Designing a small binder for a Rieske domain

How can a small protein grip a surface that mixes charged side chains, aromatic rings and exposed backbone? Polar groups give up water when covered and need new partners, while nonpolar patches call for a matching shape. Our target, a Rieske domain-containing protein from Nitrospirota, poses this problem to a 63-residue minibinder.

Target sequence: MPFVPVAKVSDIPPGSALLVEMKERDIALYYLDGQVYATTDLCPHQGASLSGGTLNGEKIVCPWHQWCFNVKDGSSPMNPRLKIKTYEVKEEGDQVFVMVPDSE

Starting binder: MKLVVKIYSKRYRSTAFIYRDKKGKLFMARAGGRPRLIPPELARVALEYVPNNEPEVIVEFLN

This is the structural model for those sequences.
């Protein structure tokens, strides 16, 4: 399963996220403490875009209903059973790659 | 693609729609939004956790 080039580190807005639109799924990228992290952009509550929210510390806060998730592991501080999909990230210079499952 | 679930939040006055394609993949859309793939591990969150833990949610399963 290959890493796919998706964005530049320099394009990721501080205190927020960068949306990466892919064929069927969207990914949100975050820059935190010198590293890039990736999660699904889909908030499972009502389908809002997490990349439209605010990054508060390690947590992305959904813009619609303010559910929050840790960007490193996808966990919610309010409930350990509430977790979102994260993706493995590789950085080579300013280039960000994400390991995305095959569409098949 | 077939609409299979509506999830209405009374607290937020919003509706999410869940669709299934011919291969059984699930997609979520909000009103006016495009369907986006629900990663398989999030299907249970959308269909079970939200209805059972969000106090003002009404779920309509469409057969």
């Amino acid at each position: 399963m290959p890493f796919v080039p998706v964005a530049k580190v320099s394009d990721i807005p501080p205190g927020s996220a960068l949306l990466v639109e892919m064929k069927e799924r969207d990914i949100a990228l975050y820059y935190l403490d010198g590293q890039v992290y990736a999660t699904t952009d889909l908030c499972p509550h009502q389908g809002a875009s997490l990349s439209g929210g605010t990054l508060n510390g390690e947590k992305i806060v959904c813009p619609w209903h303010q559910w929050c998730f840790n960007v490193k592991d996808g966990s919610s501080p309010m409930n350990p059973r509430l977790k979102i999909k994260t993706y493995e990230v590789k950085e080579e210079g300013d280039q960000v790659f994400v390991m995305v499952p095959d569409s098949e | 693609m077939k609409l299979v679930v509506k999830i209405y939040s009374k607290r937020y006055r919003s509706t999410a729609f869940i669709y299934r394609d011919k291969k059984g993949k699930l997609f979520m859309a909000r009103a006016g939004g495009r369907p986006r793939l629900i990663p398989p591990e999030l299907a249970r969150v959308a269909l079970e956790y939200v209805p059972n833990n969000e106090p003002e949610v009404i779920v309509e399963f469409l057969n």

Every structure and binding verdict here comes from computation, with nothing measured. Each mutant is compared with the parent sequence, the best design so far, and all changes are in the binder.

1. Problem: Strand residue Phe27 rests against target Glu24, while loop residue Leu62 has no lasting contact. What does F27Y+L62I do? Solution: The pair is predicted to be neutral and is set aside. Tyr27 hydrogen-bonds to Glu24, but that may only replace bonds to water.

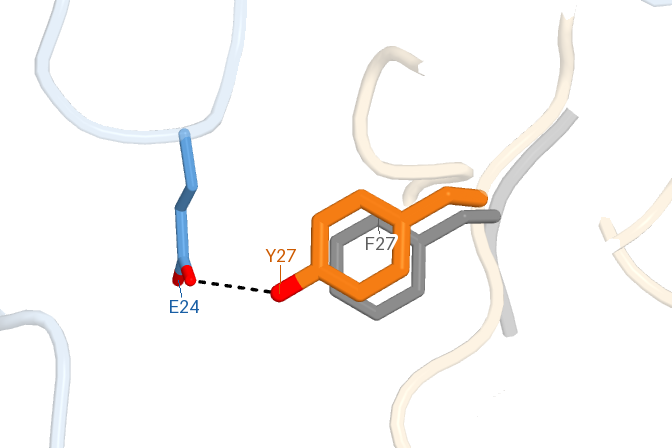
F27Y beside target Glu24, with the old side chain gray, the new one orange and target residues blue. The close-ups each come from a single predicted structure, whose polar contacts are dashed; the text follows the consensus of the predictions, so the two can differ.

2. Problem: In the binder's loops, Arg30 lies on target Gly47 and Trp64, Leu37 pairs backbones with target Glu24 and touches Arg25, and Glu54 grazes target His45 and Trp67. How does R30Y+L37A+E54K fare? Solution: It is expected to be a weaker binder and is dropped. Its placement on the target is uncertain, so contacts cannot identify the cause.

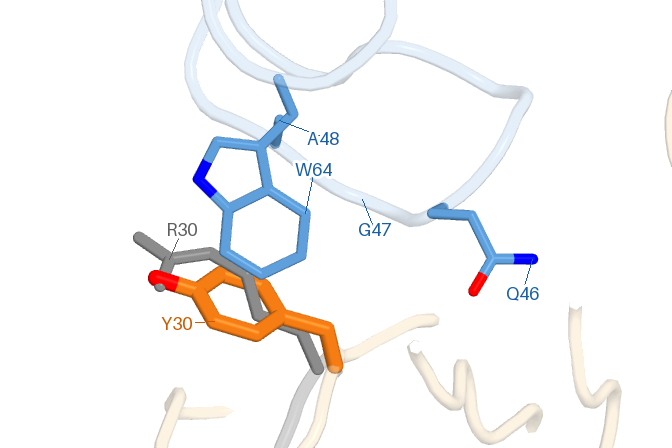
R30Y, laid onto the parent's pose, near target Gly47 and Trp64.

3. Problem: Val45, in the helix, sits against target Pro44 and Leu82. What happens with V45A? Solution: The change is predicted to be tolerated, though no reliable pose emerges to explain why. The parent sequence stays.

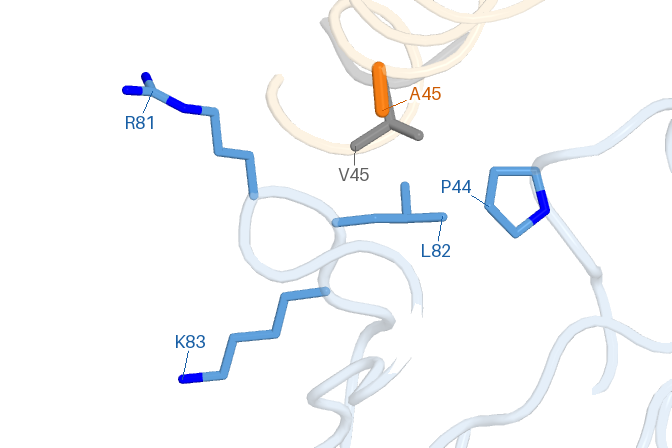
V45A near target Pro44, Arg81 and Leu82.

4. Problem: Strand residue Arg13 has no regular partner, loop residue Ile38 touches target Leu42, and Val45 meets target Pro44 and Leu82. What about R13K+I38Y+V45A? Solution: This mutant is predicted to be advantageous and becomes the parent sequence. Tyr38 spans target Leu42 and Pro44 and hydrogen-bonds to the Pro44 backbone, while Ala45 touches target Arg81 and Leu82. Since V45A alone made no difference, the ring's broader coverage is a plausible cause, though not an isolated one.

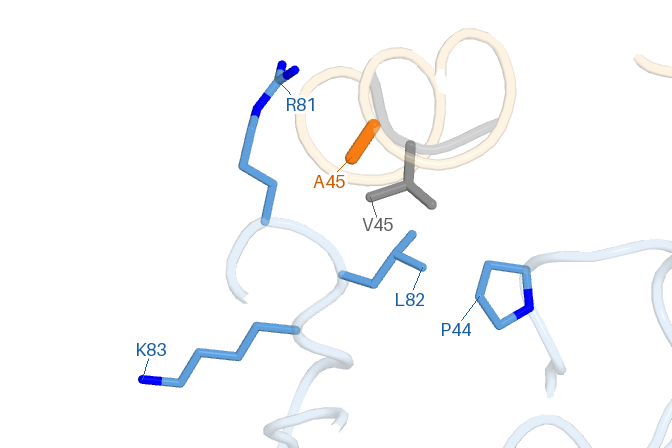
V45A with target Pro44, Arg81, Leu82 and Lys83.

5. Problem: Strand residue Lys25 forms a salt bridge with target Glu24, and loop residue Glu56 brushes target His65. Does K25R+E56D matter? Solution: Predicted binding is essentially unchanged, and neither change is kept. Arg25 preserves the charge and the bridge, while the shorter Asp56 gives up only a marginal contact.

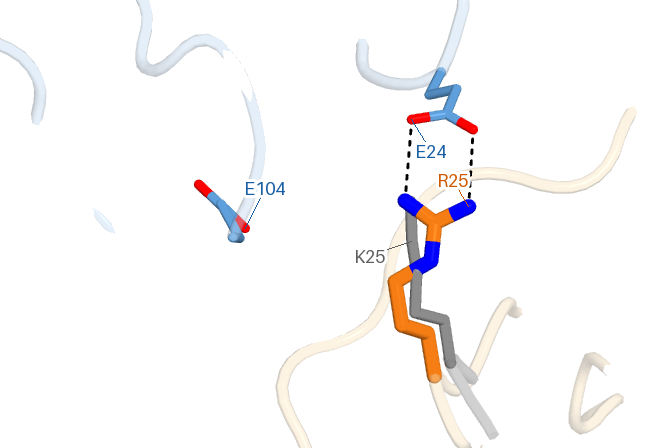
K25R near target Glu24 and Glu104.

6. Problem: Arg30 lies across target Gly47 and Trp64. What follows from R30V? Solution: It is predicted to be tolerated, leaving the parent sequence in place. Valine touches the same two residues, suggesting that this spot needs no positive charge.

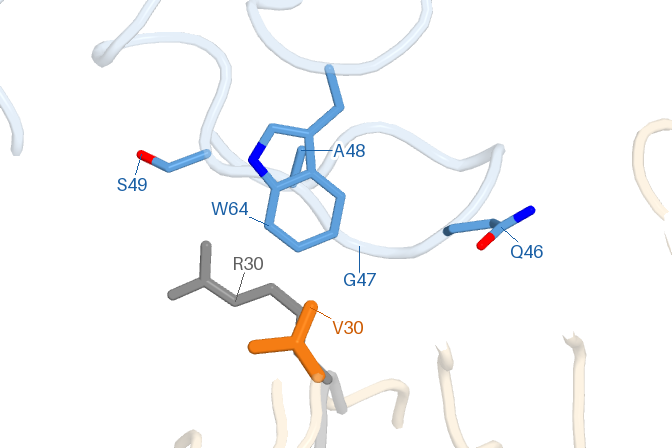
R30V beside target Gly47 and Trp64.

7. Problem: Ile7, on the first strand, contacts target Gln46, whereas loop residue Pro39 now has no persistent partner. How does I7L+P39D compare? Solution: The pair is expected to help, and both changes go forward. Leu7 only skims target His45 and Gln46, and Asp39 finds no stable contact, so the interface offers no clear explanation.

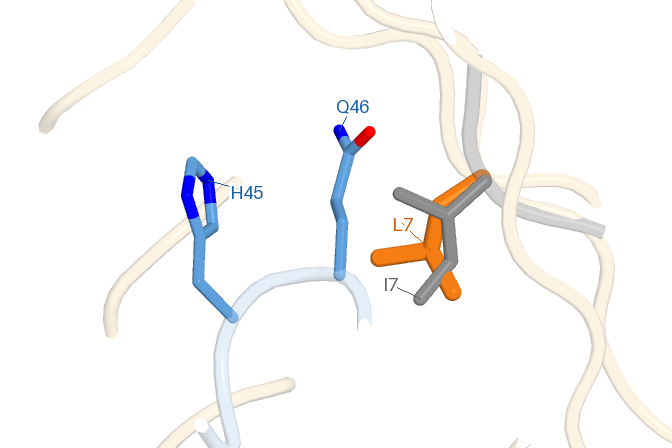
I7L near target His45 and Gln46.

8. Problem: Lys25 still bridges to target Glu24. What does K25R do alone? Solution: The prediction is neutral, so lysine stays. Arginine makes the same bridge, and either positive side chain seems to serve.

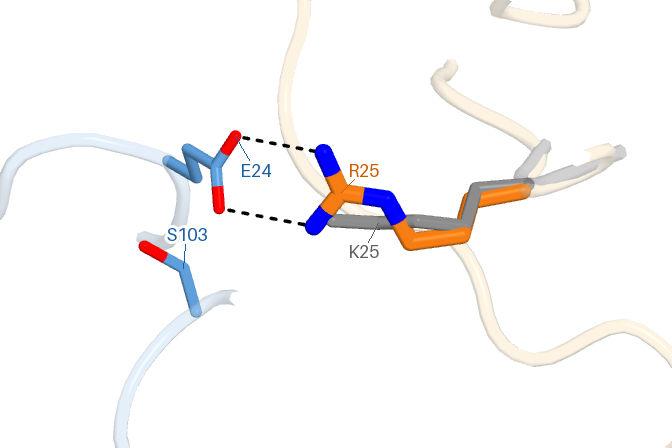
K25R with target Glu24 and Ser103.

9. Problem: Pro51, in the helix, makes no sustained contact with the target. What is the effect of P51K? Solution: It is predicted to boost binding and joins the parent sequence. Lys51 makes no sustained contact either. Lysine may suit the helix better or add favorable charge, but the contacts support no particular explanation.

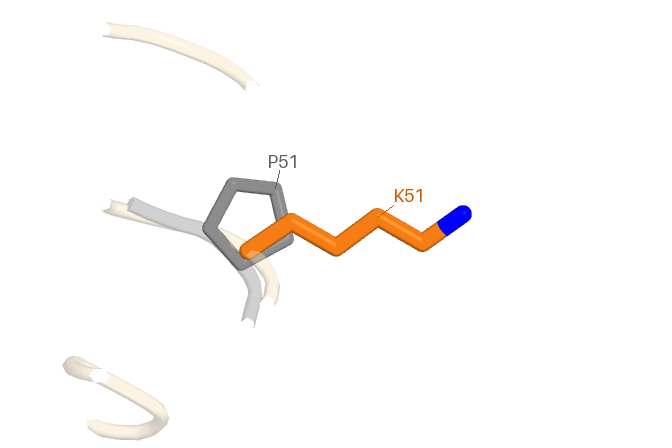
P51K, with no target residue close enough to draw.

10. Problem: Phe27 touches target Glu24, the binder's helical Leu42 nestles against target Pro44, Leu82 and Ile84, and strand residue Val57 grazes target His45 and Gln46. What comes of F27I+L42M+V57I? Solution: The trio is predicted to be neutral and is not retained. Met42 also reaches target Thr40 and Lys85, and Ile57 settles onto target His45 and Gln46, but Ile27 loses Glu24. Gains and losses may cancel.

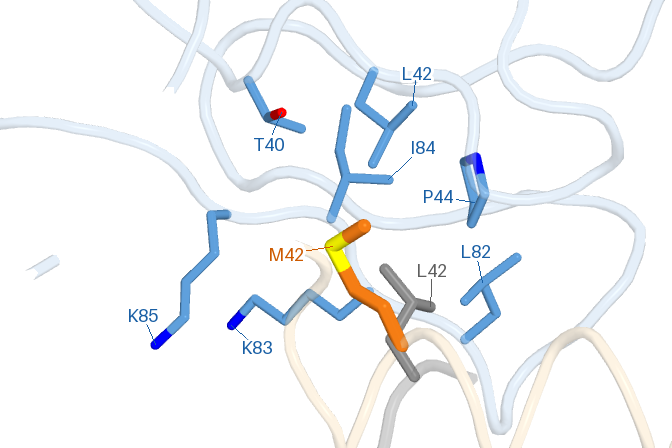
L42M among target Thr40, Pro44, Leu82, Ile84 and Lys85.

11. Problem: Strand residue Thr15 hardly reaches target Gln46, loop residue Lys22 has no steady partner, and Val57 skims target His45 and Gln46. How does T15W+K22D+V57I perform? Solution: We expect a stronger binder, which becomes the parent sequence. Of the new residues only Ile57 holds a contact, packing against His45 and Gln46. Its extra carbon may improve the fit, but the previous mutant carried it without a gain, so credit stays with the group.

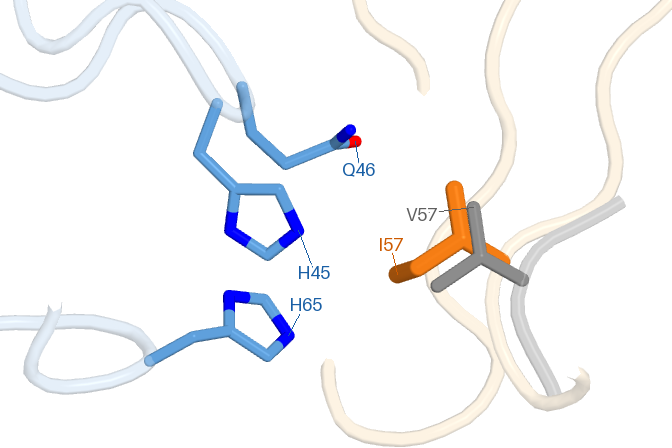
V57I beside target His45, Gln46 and His65.

12. Problem: Strand residue Phe17 has no lasting target contact, and Phe27 leans on target Glu24. What do the hydroxyls of F17Y+F27Y bring? Solution: Both are predicted to be tolerated together, and the parent sequence stands. Tyr27 again hydrogen-bonds to Glu24, perhaps again an even trade with water.

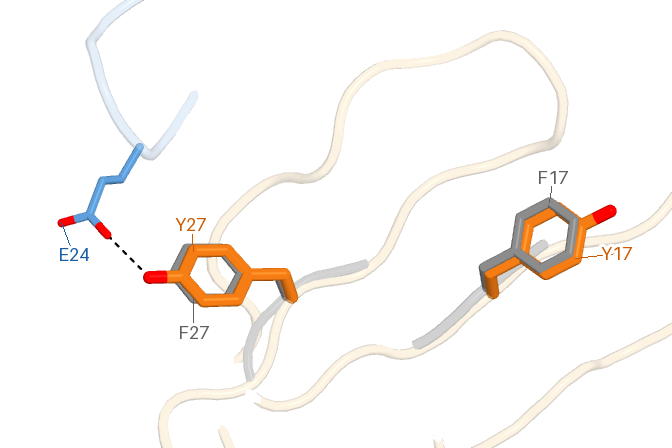
F27Y and F17Y, with target Glu24.

13. Problem: On the strands, Tyr8 has no regular partner and Ala16 touches target Gln46, while helical Arg44 brushes target Arg81. What about Y8W+A16L+R44H? Solution: The combination is predicted to be deleterious and is discarded. Leu16 still meets Gln46, but binder Met28 loses that contact, and binder Ser9 loses its hydrogen bond to target His65. Leucine may crowd the spot, although either other change could contribute.

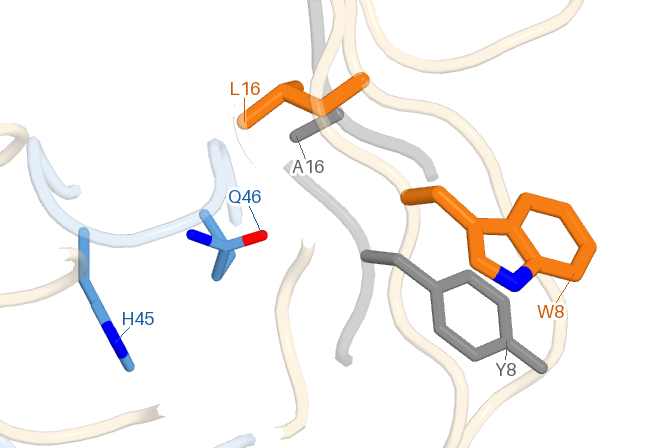
A16L and Y8W, with target His45 and Gln46.

14. Problem: Leu37 pairs backbones with target Glu24 and packs against Glu24 and Arg25. Tyr38 covers target Leu42 and Pro44, bonding to the latter's backbone. How does L37F+Y38F fare? Solution: It is expected to hurt and is not kept. Phe37 retains the backbone bond but stops packing on Glu24, while Phe38 keeps its packing without the hydrogen bond. A poorer fit of this loop is plausible, but this mutant cannot separate the two changes.

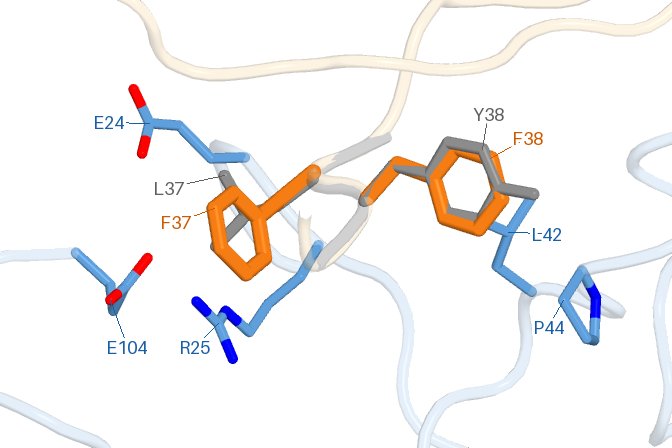
L37F and Y38F with target Glu24, Arg25, Leu42 and Pro44.

15. Problem: Loop residue Arg36 forms salt bridges with target Asp26 and Asp41 and hydrogen-bonds to the target's Gly47 backbone. What does R36F do? Solution: It is predicted to diminish binding sharply, so arginine stays. Phe36 touches target Arg25, Asp26 and Leu42 but makes none of those polar bonds. Binder Lys25, Phe27 and Leu37 also lose interactions with target Glu24. A nonpolar ring probably suits this acidic patch poorly and unsettles its neighbors.

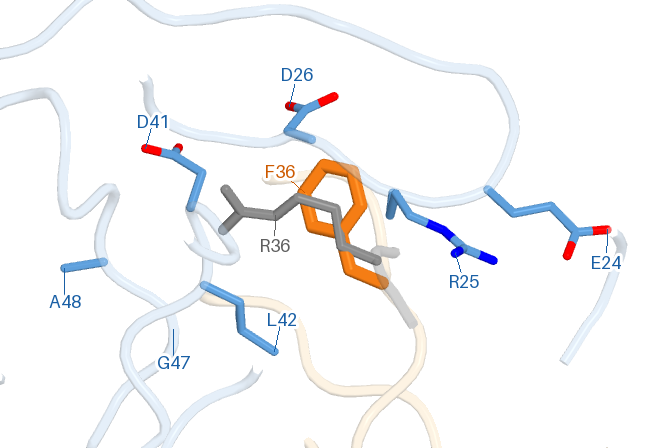
R36F among target Arg25, Asp26, Asp41, Leu42 and Gly47.

16. Problem: Loop residue Tyr12 lies on target Trp64 and His65 and hydrogen-bonds to the Trp64 backbone. Ala31, in another loop, has no steady contact. What results from Y12F+A31P? Solution: The pair is predicted to be beneficial and is carried forward. Phe12 keeps the packing without the bond. Binder Arg30 and Arg34 gain hydrogen bonds to the backbones of target Gln46 and Lys23, respectively, perhaps because Pro31 stiffens their loop, though neither change is tested alone. Binder Arg36 loses both salt bridges, so those alone probably do not explain its importance.

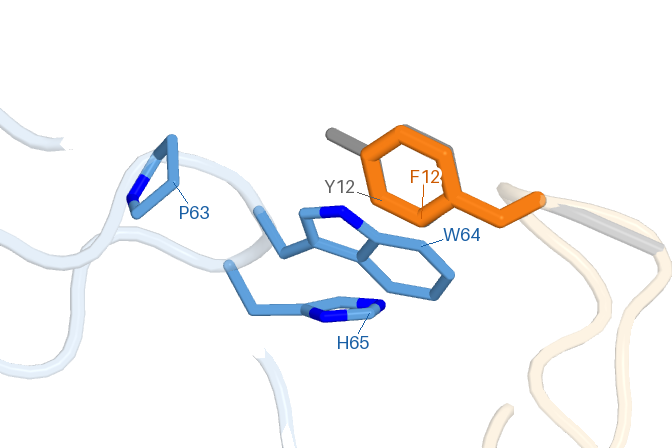
Y12F beside target Pro63, Trp64 and His65.

17. Problem: Phe12 rests on target Trp64 and His65, and Tyr38 covers target Leu42 and Pro44 with a bond to the Pro44 backbone. What about F12L+Y38F? Solution: Predicted binding barely moves, and the parent sequence stays. Both replacements preserve the packing, suggesting that neither the ring at 12 nor the hydroxyl at 38 is essential. That shifts suspicion in mutant 14 toward L37F.

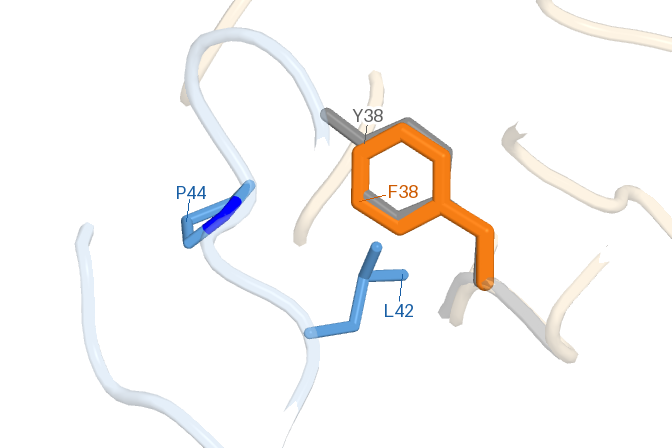
Y38F against target Leu42 and Pro44.

The best design is mutant 16, expected to be a much stronger binder than the start. It carries I7L+Y12F+R13K+T15W+K22D+A31P+I38Y+P39D+V45A+P51K+V57I.

Final sequence: MKLVVKLYSKRFKSWAFIYRDDKGKLFMARPGGRPRLYDPELARAALEYVKNNEPEIIVEFLN

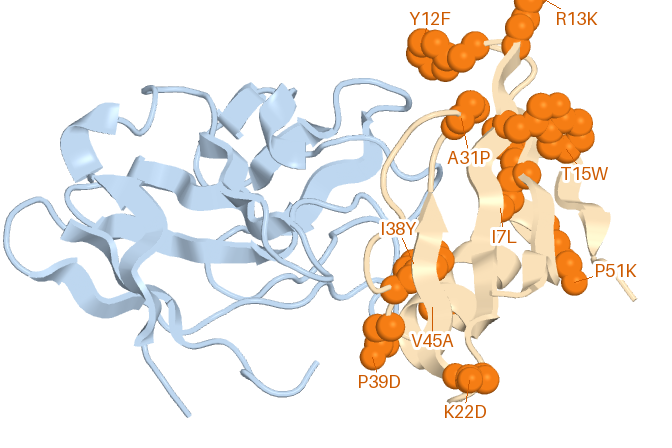
The final complex, with the target pale blue, the binder pale orange and changed side chains as orange spheres.

What does this target want? Along its charged edge, the predictions favor binder Arg36 near target Asp26 and the Gly47 backbone, with binder Arg34 alongside. Target Glu24 pairs with lysine or arginine at binder position 25 and with the backbone of binder Leu37.

Elsewhere they favor close, largely nonpolar packing: an aromatic ring at 38 over target Leu42 and Pro44, phenylalanine or leucine at 12 on target Trp64 and His65, and Ala16, Met28 and Ile57 around target Gln46. The binder's helix lays Leu42 and Tyr49 across the patch formed by target Pro44, Trp67, Leu82 and Ile84. Lysine is preferred to proline at 51, despite lacking a direct contact.

The predictions argue most clearly against phenylalanine at 36. More tentatively, since these changes came in groups, they discourage enlarging Ala16 or replacing Leu37. An added hydrogen bond, like that of Tyr27, need not bring any predicted gain.